A binder for this site on a bacterial VOC family protein has to satisfy a patchwork of chemistry: loops that set proline and leucine beside glutamate and histidine, and strands that carry aromatic, polar and charged groups. Covering the nonpolar parts risks cutting their polar neighbours off from water.

Target sequence: MSIVLDHTIIPATDKVAAATFFAELMGLAVSAPSGPFVPVRVNDDLTFDFDDRGRVEPGHYAFRVDDDTFDAVLARLATWPAVEYGSGPEHGWDRRINHLAGGRGVYVHAPDGHSYELLTA

Starting minibinder, 77 residues: QRPLTYRDLDMRSQQAIHLVARGARRASPAVQRELDRLQRRLLRAMQRGDGEAVRATLRRMVAVVERAAERRLRRAQ

Predicted starting complex, target first:
Amino acid sequence: MSIVLDHTIIPATDKVAAATFFAELMGLAVSAPSGPFVPVRVNDDLTFDFDDRGRVEPGHYAFRVDDDTFDAVLARLATWPAVEYGSGPEHGWDRRINHLAGGRGVYVHAPDGHSYELLTA
Amino acid sequence: QRPLTYRDLDMRSQQAIHLVARGARRASPAVQRELDRLQRRLLRAMQRGDGEAVRATLRRMVAVVERAAERRLRRAQ
């Protein structure tokens, strides 16, 4: 018996723009709309359903990723000067990474105020 | 002023608390003792509702774990 998070609703100002930002950042694809949602399949188990019908409270979403994924994300961020990212909450968006957990870590600031954190295993 | 709780803190402060907790798992006994002193200071600031002191204390705790991580990184290089 196991418990797996199947999906979660991600509040957004513009669900298409937010889903596109997240998918491009993570190297994923935006799925066909599903009811009121624009979905992004995060992995074989989890879907993010982007929804723009409500108020956006900034959330923190952390992902453990492999080194190749981390490298690809950082390479994309290097080509996006307008996208804020950084090493941690006390450094603002300094465009650096951290090594606090023994691997690499980074915080990415989504346009809607969400924080996407990536950590290597 | 009235006491502050974790849920009263903004997201950056909550993130700092989580970051410190994760960094502390790898900390030496000396660093742990320093973090323990800062934790007590943080709790006193929260109890008295002193938001400026809460932010300042969290900033110091993050710096402690960051310096420790930086030392570990240099040894691995």

Every structure and outcome here is a computed prediction, untested by experiment. The binder meets the target mainly through helices 1 and 3. Each variant mutates the running best, initially the starting design, and is compared with it.

Arg12Ser+Val62Ser replaces a helix 1 arginine that lies against target Pro89 and hydrogen-bonds to its backbone, and a helix 3 valine resting on target Glu90. My guess from the prediction is that the pair weakens binding. No reliable bound arrangement emerges. Serine may be too small to preserve those contacts, though the two effects cannot be separated.

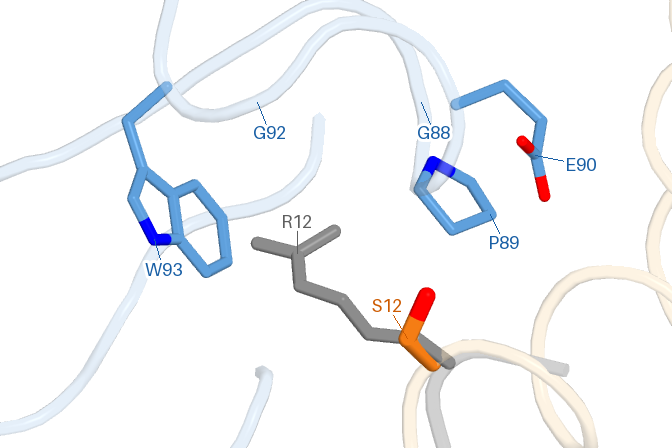
Arg12Ser, with the old side chain gray, the new one orange, and target residues including Pro89, Glu90 and Trp93 blue. Only one of the repeated predictions is pictured each time, with dashes for its possible hydrogen bonds; some don't hold up in repeat predictions, and the text doesn't count them.

Arg59Ser+Leu73Val alters helix 3, where Arg59 leans on target Glu90 and Leu73 grazes target His99. This variant is expected to bind about as well as the running best, and is not kept. Ser59 hydrogen-bonds to Glu90 and Val73 settles against His99, apparently an even trade.

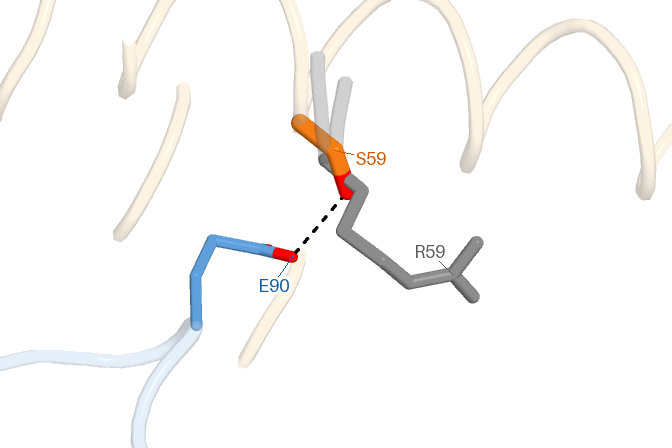
Arg59Ser beside target Glu90.

In Glu66Tyr+Arg72Leu, the original glutamate hydrogen-bonds to target His91 and touches both it and target Leu100, whose backbone bonds to the arginine. Following these mutations, the modelled complex shows impaired binding. The binder's placement becomes uncertain, perhaps because helix 3 gives up polar anchors.

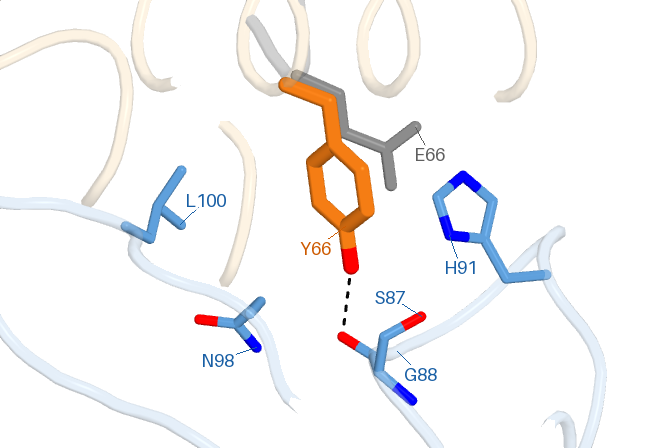
Glu66Tyr with target His91, Asn98 and Leu100.

Arg12Asn changes only the arginine that holds target Pro89. With this mutation on the binder, predicted binding is down versus the running best. No dependable pose results, and asparagine may be too short to reach the same backbone.

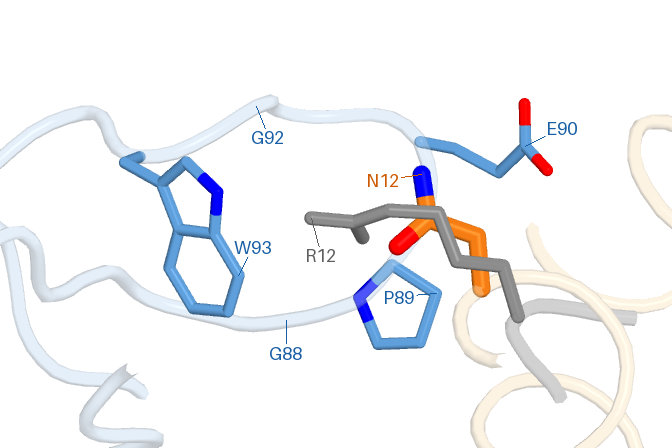
Arg12Asn near target Gly88, Pro89 and Glu90.

Arg22Pro+Leu73Phe replaces a helix 1 arginine that forms a salt bridge with target Glu117 and touches target Leu119, along with the leucine skimming target His99. Status of the pair: predicted affinity diminished. The binder cannot be placed with confidence. Proline lacks a backbone NH and could distort the helix, but it is not tested alone.

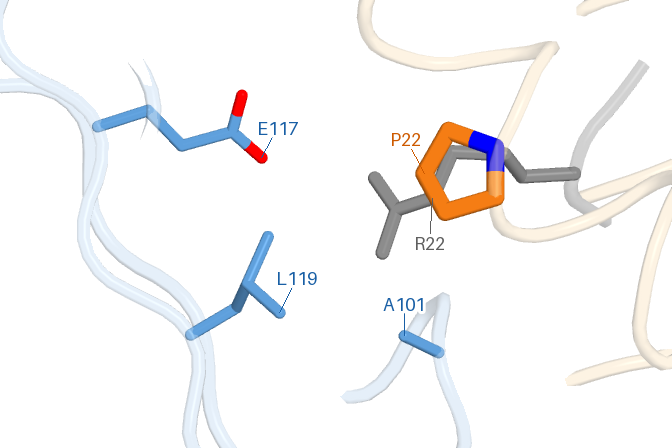
Arg22Pro with target Ala101, Glu117 and Leu119.

Ala16His+Val65Tyr enlarges two residues in faint contact, Ala16 with target Pro89 and Glu90, and Val65 with target Leu100. It would seem that the pair leaves computed affinity lower. There is no trustworthy pose to inspect, although one or both rings may be too bulky.

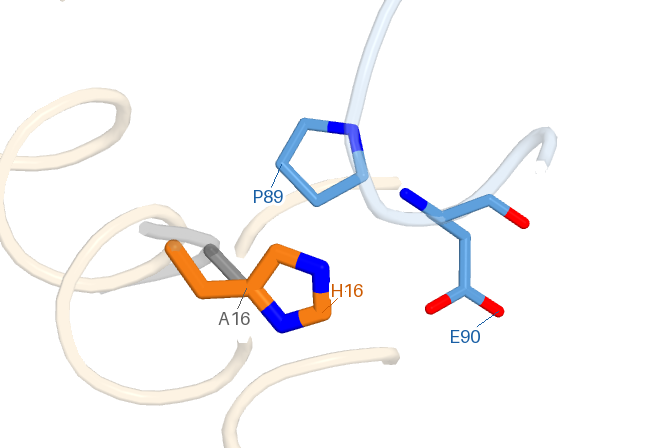
Ala16His beside target Pro89 and Glu90.

Met11Leu+Leu19Tyr alters helix 1, where Met11 covers target Pro58 and Gly59, and Leu19 sits against target Pro89 and Leu100. My guess from the modelling is that this greatly strengthens binding, and it becomes the running best. Leu11 keeps only Pro58, while Tyr19 retains both partners and adds target Tyr107. Binder Arg22 and Val65 gain contact with Leu100 as binder Glu66 loses it. A ring spanning loops and strand plausibly explains the gain, though Leu11 may contribute.

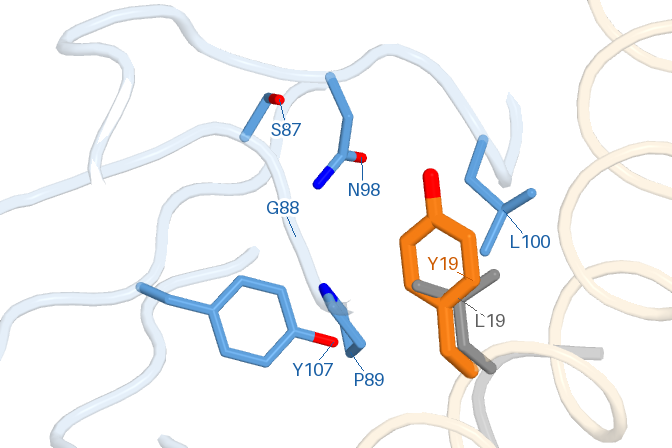
Leu19Tyr among target Pro89, Leu100 and Tyr107.

Leu4Phe+Gln15Phe changes a loop leucine with no lasting target contact and a helix 1 glutamine that hydrogen-bonds to target His60 and Ser115 while touching target Pro89. The variant is predicted to bind less tightly than the running best. Phe4 stays uninvolved, and Phe15 meets target Gly88, Pro89 and Tyr107. Binder Arg12 loses the contacts it has in the running best with target Gly88 and Trp93. The new packing probably cannot repay the missing hydrogen bonds.

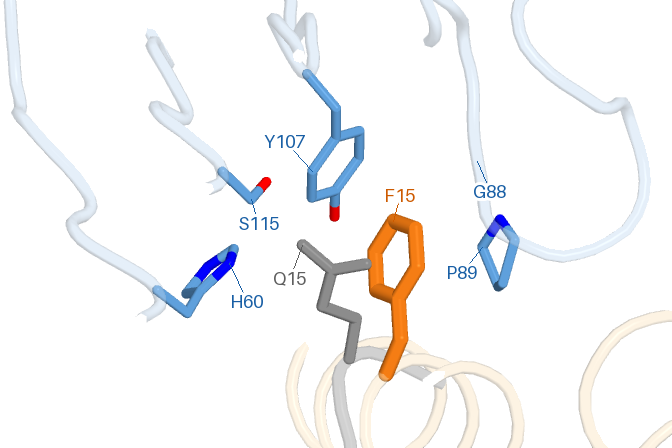
Gln15Phe with target His60, Pro89, Tyr107 and Ser115.

Gln15His exchanges the same glutamine, partner of target His60 and Ser115, for a polar ring. Following this mutation, the computed complex shows impaired binding. His15 touches only target Pro89, and binder Arg12 again leaves Gly88 and Trp93, although binder Arg55 gains a salt bridge to target Glu90. Polarity seems insufficient without glutamine's geometry.

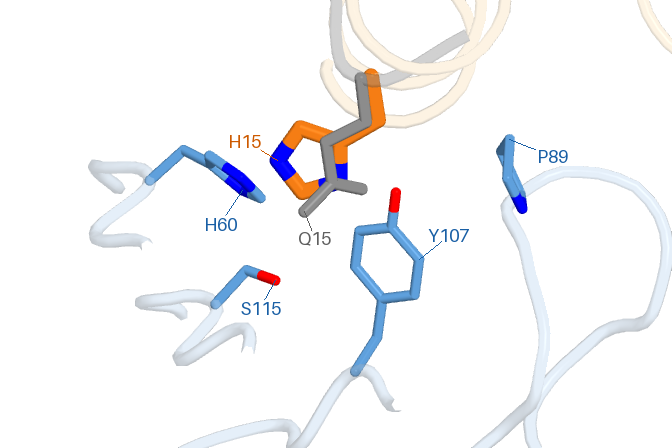
Gln15His with target His60, Pro89 and Ser115.

Arg12Asn now comes in a background where the arginine bonds to the backbone of target Gly88 and lies on target Trp93. With it on the binder, predicted binding is roughly flat, and Arg12 stays. Asn12 hydrogen-bonds to the backbone and side chain of target Glu90, which may compensate. The contrast with its earlier result suggests that the rest of the interface now holds asparagine within reach of a partner.

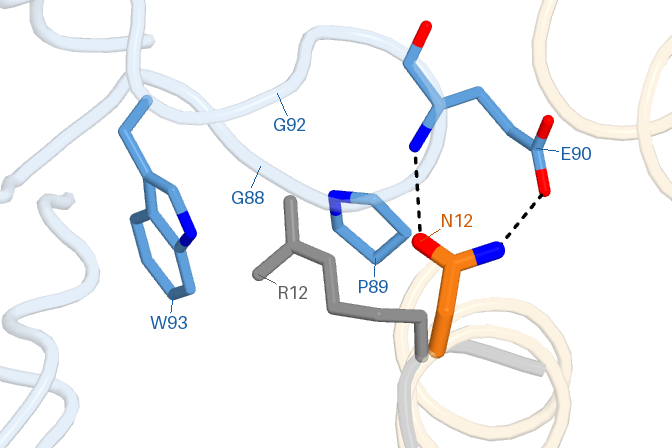
Arg12Asn near target Gly88, Glu90 and Trp93.

Arg26Leu+Ala69Thr changes a loop residue against target Ala101 and a helix 3 residue against target Leu100. Status of the pair: predicted affinity improved, making this the running best. Leu26 keeps Ala101, and Thr69 rests on target His99. Binder Tyr19 adds target Gly88 and binder Arg22 reaches target Leu119, but binder Arg25 nears the like-charged target Arg64. Binder Arg12 releases Gly88 and Trp93, and binder Val65 eases off Leu100. Leucine may suit the nonpolar alanine better, yet either mutation could be responsible.

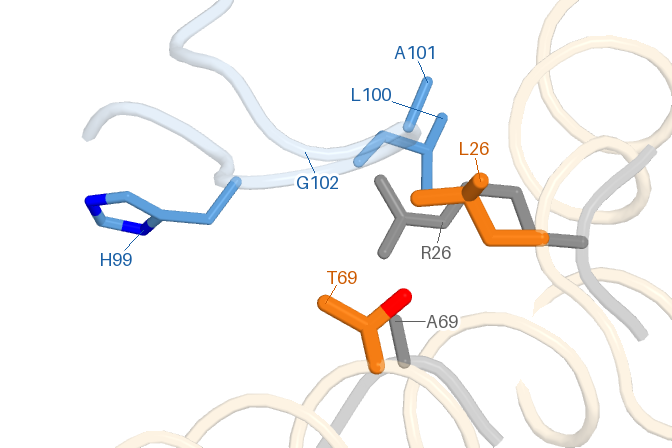
Arg26Leu+Ala69Thr along target His99, Leu100, Ala101 and Gly102.

Arg12Asn+Tyr19Arg replaces an arginine now resting on target Pro89 and the tyrosine nestled among target Gly88, Pro89, Leu100 and Tyr107. It would seem that this leaves predicted affinity far lower. No convincing complex forms in the model. Losing the ring is the likelier cause, although Arg12Asn varies with background and cannot be cleared.

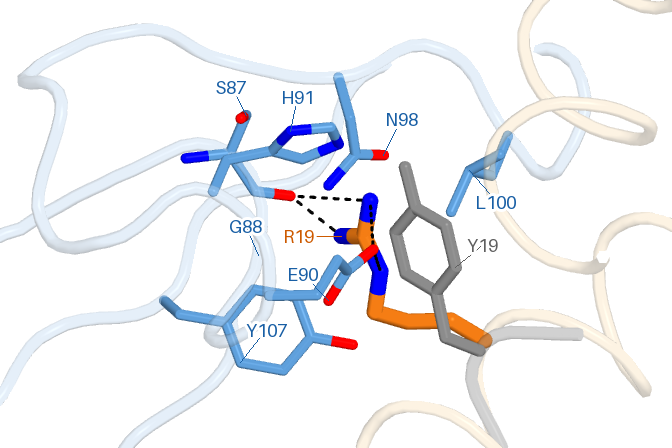
Tyr19Arg with target Gly88, Leu100 and Tyr107.

Val62Lys puts a positive charge where valine lies against target Glu90. This variant is expected to bind far less tightly than the running best. Lys62 touches target Pro89, Glu90 and His91, hydrogen-bonding to the Pro89 backbone and to His91. These added contacts do not explain the loss; stripping water from the lysine might.

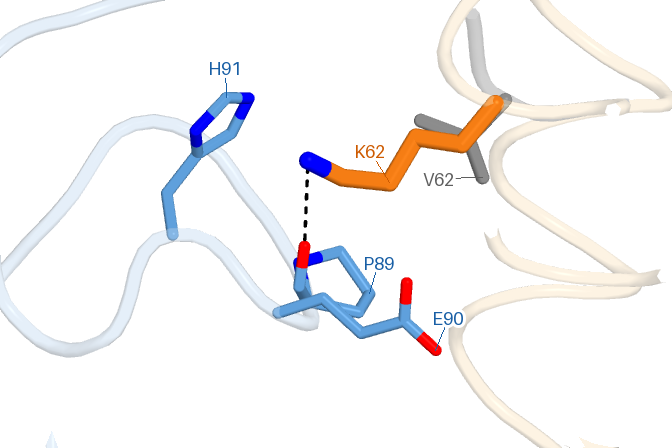
Val62Lys beside target Pro89, Glu90 and His91.

Arg59Asn+Val65Ile changes the arginine leaning on target Glu90 and the valine brushing target Leu100. Following these mutations, the modelled complex shows impaired binding. Asn59 scarcely reaches Glu90, and Ile65 remains marginal. Reduced contact with Glu90 may matter, since the tolerated Ser59 has a hydrogen bond there, but neither mutation is isolated.

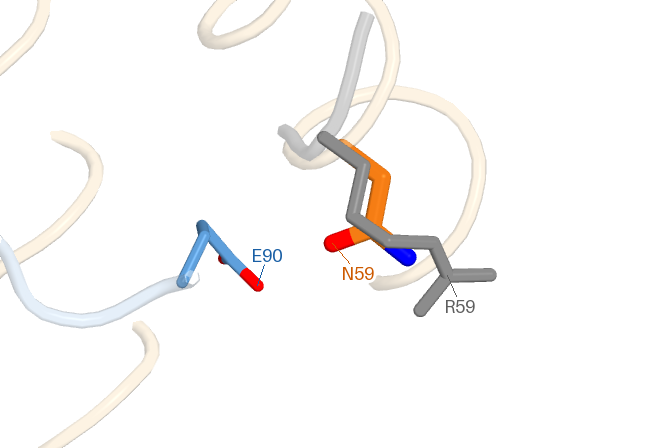
Arg59Asn beside target Glu90.

Arg22Ile removes an arginine that now touches target Leu119 and bonds to the backbone of target Ala121, close to target Arg64. With isoleucine on the binder, predicted binding is sharply down. Ile22 contacts target Leu100 and Ala101 instead. Arginine's reach and hydrogen bonding apparently outweigh repulsion from Arg64.

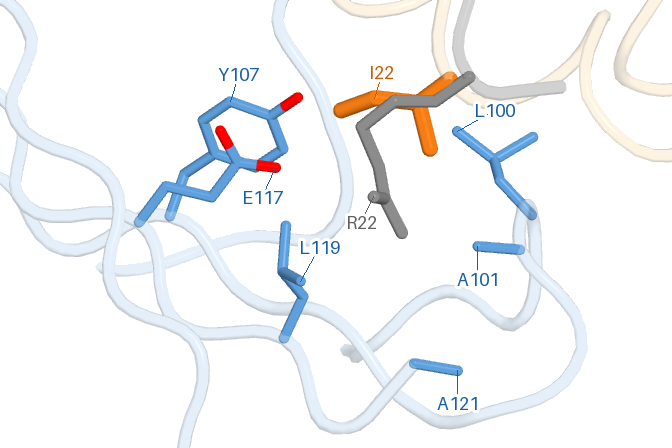
Arg22Ile with target Leu100, Ala101, Leu119 and Ala121.

Gln15Ala truncates the glutamine bonded to target His60 and Ser115. Status of this mutation: computed affinity greatly diminished. Ala15 retains only target Pro89. As with phenylalanine and histidine, the hydrogen bonds vanish, and the small methyl group probably leaves a gap too.

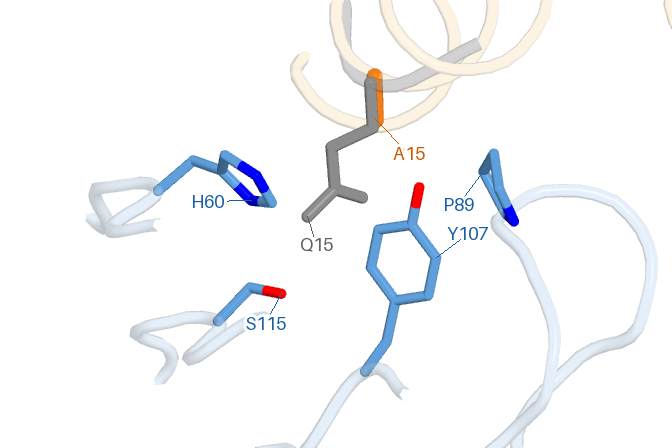
Gln15Ala with target His60, Pro89 and Ser115.

Ala16Gly+Arg22Phe replaces the alanine grazing target Pro89 and Glu90 and the arginine reaching target Leu119 and Ala121. It would seem that the pair leaves modelled affinity much lower. The binder shifts, with Gly16 just brushing Pro89, Phe22 on target Leu100 and Ala101, and binder Arg25 away from target Arg64. Phe22 echoes Ile22, and glycine may also loosen the helix.

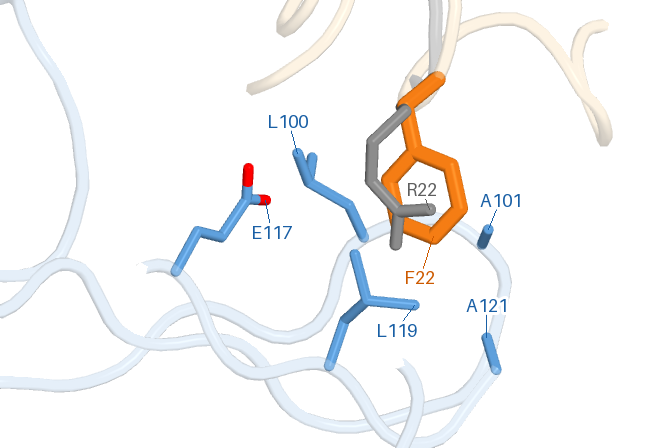
Arg22Phe with target Leu100, Ala101, Leu119 and Ala121.

Ala16Thr adds a hydroxyl and a methyl to the alanine at the edge of target Pro89 and Glu90. My guess from the prediction is that it strengthens binding, and it is kept. Thr16 sits against Glu90 and hydrogen-bonds to it, suggesting that a compact donor suits this carboxylate.

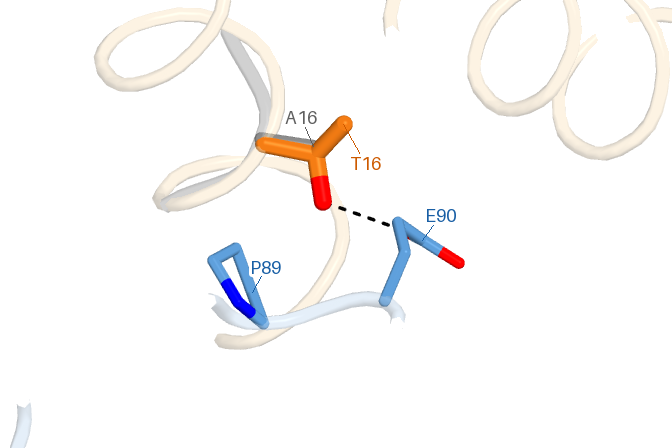
Ala16Thr beside target Pro89 and Glu90.

The best design overall carries Met11Leu+Ala16Thr+Leu19Tyr+Arg26Leu+Ala69Thr. It is predicted to bind far better than the start, with a confidently modelled interface.

Final sequence: QRPLTYRDLDLRSQQTIHYVARGARLASPAVQRELDRLQRRLLRAMQRGDGEAVRATLRRMVAVVERATERRLRRAQ

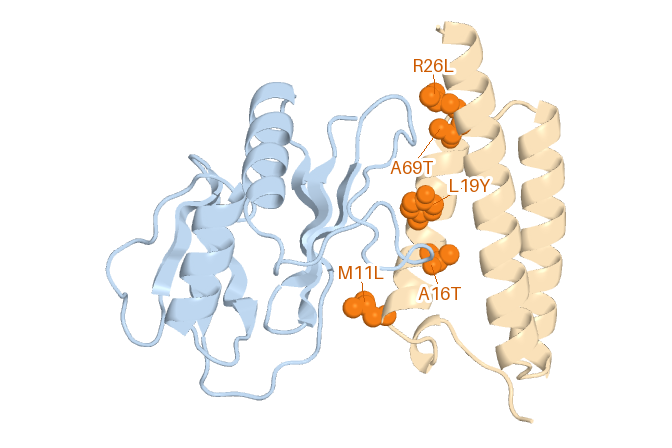
The final complex, with the target pale blue, the binder pale orange and side chains that differ from the start as orange spheres.

The predictions favor an interface carried by binder helix 1: glutamine at 15 for target His60 and Ser115, threonine at 16 for target Glu90, tyrosine at 19 among target Pro89, Leu100 and Tyr107, and arginine at 22 reaching target Leu119 and Ala121. Support for Tyr19, like that for binder Leu11, Leu26 and Thr69, comes only from paired mutations. On helix 3, they favor a compact nonpolar residue at 62 and, less certainly, the hydrogen-bonding Glu66 and Arg72. Arginine is the safer choice at binder position 12. They disfavor lysine at 62, nonpolar replacements at 22 and every tested substitute at 15, and paired mutations also argue against arginine at 19 and histidine or glycine at 16.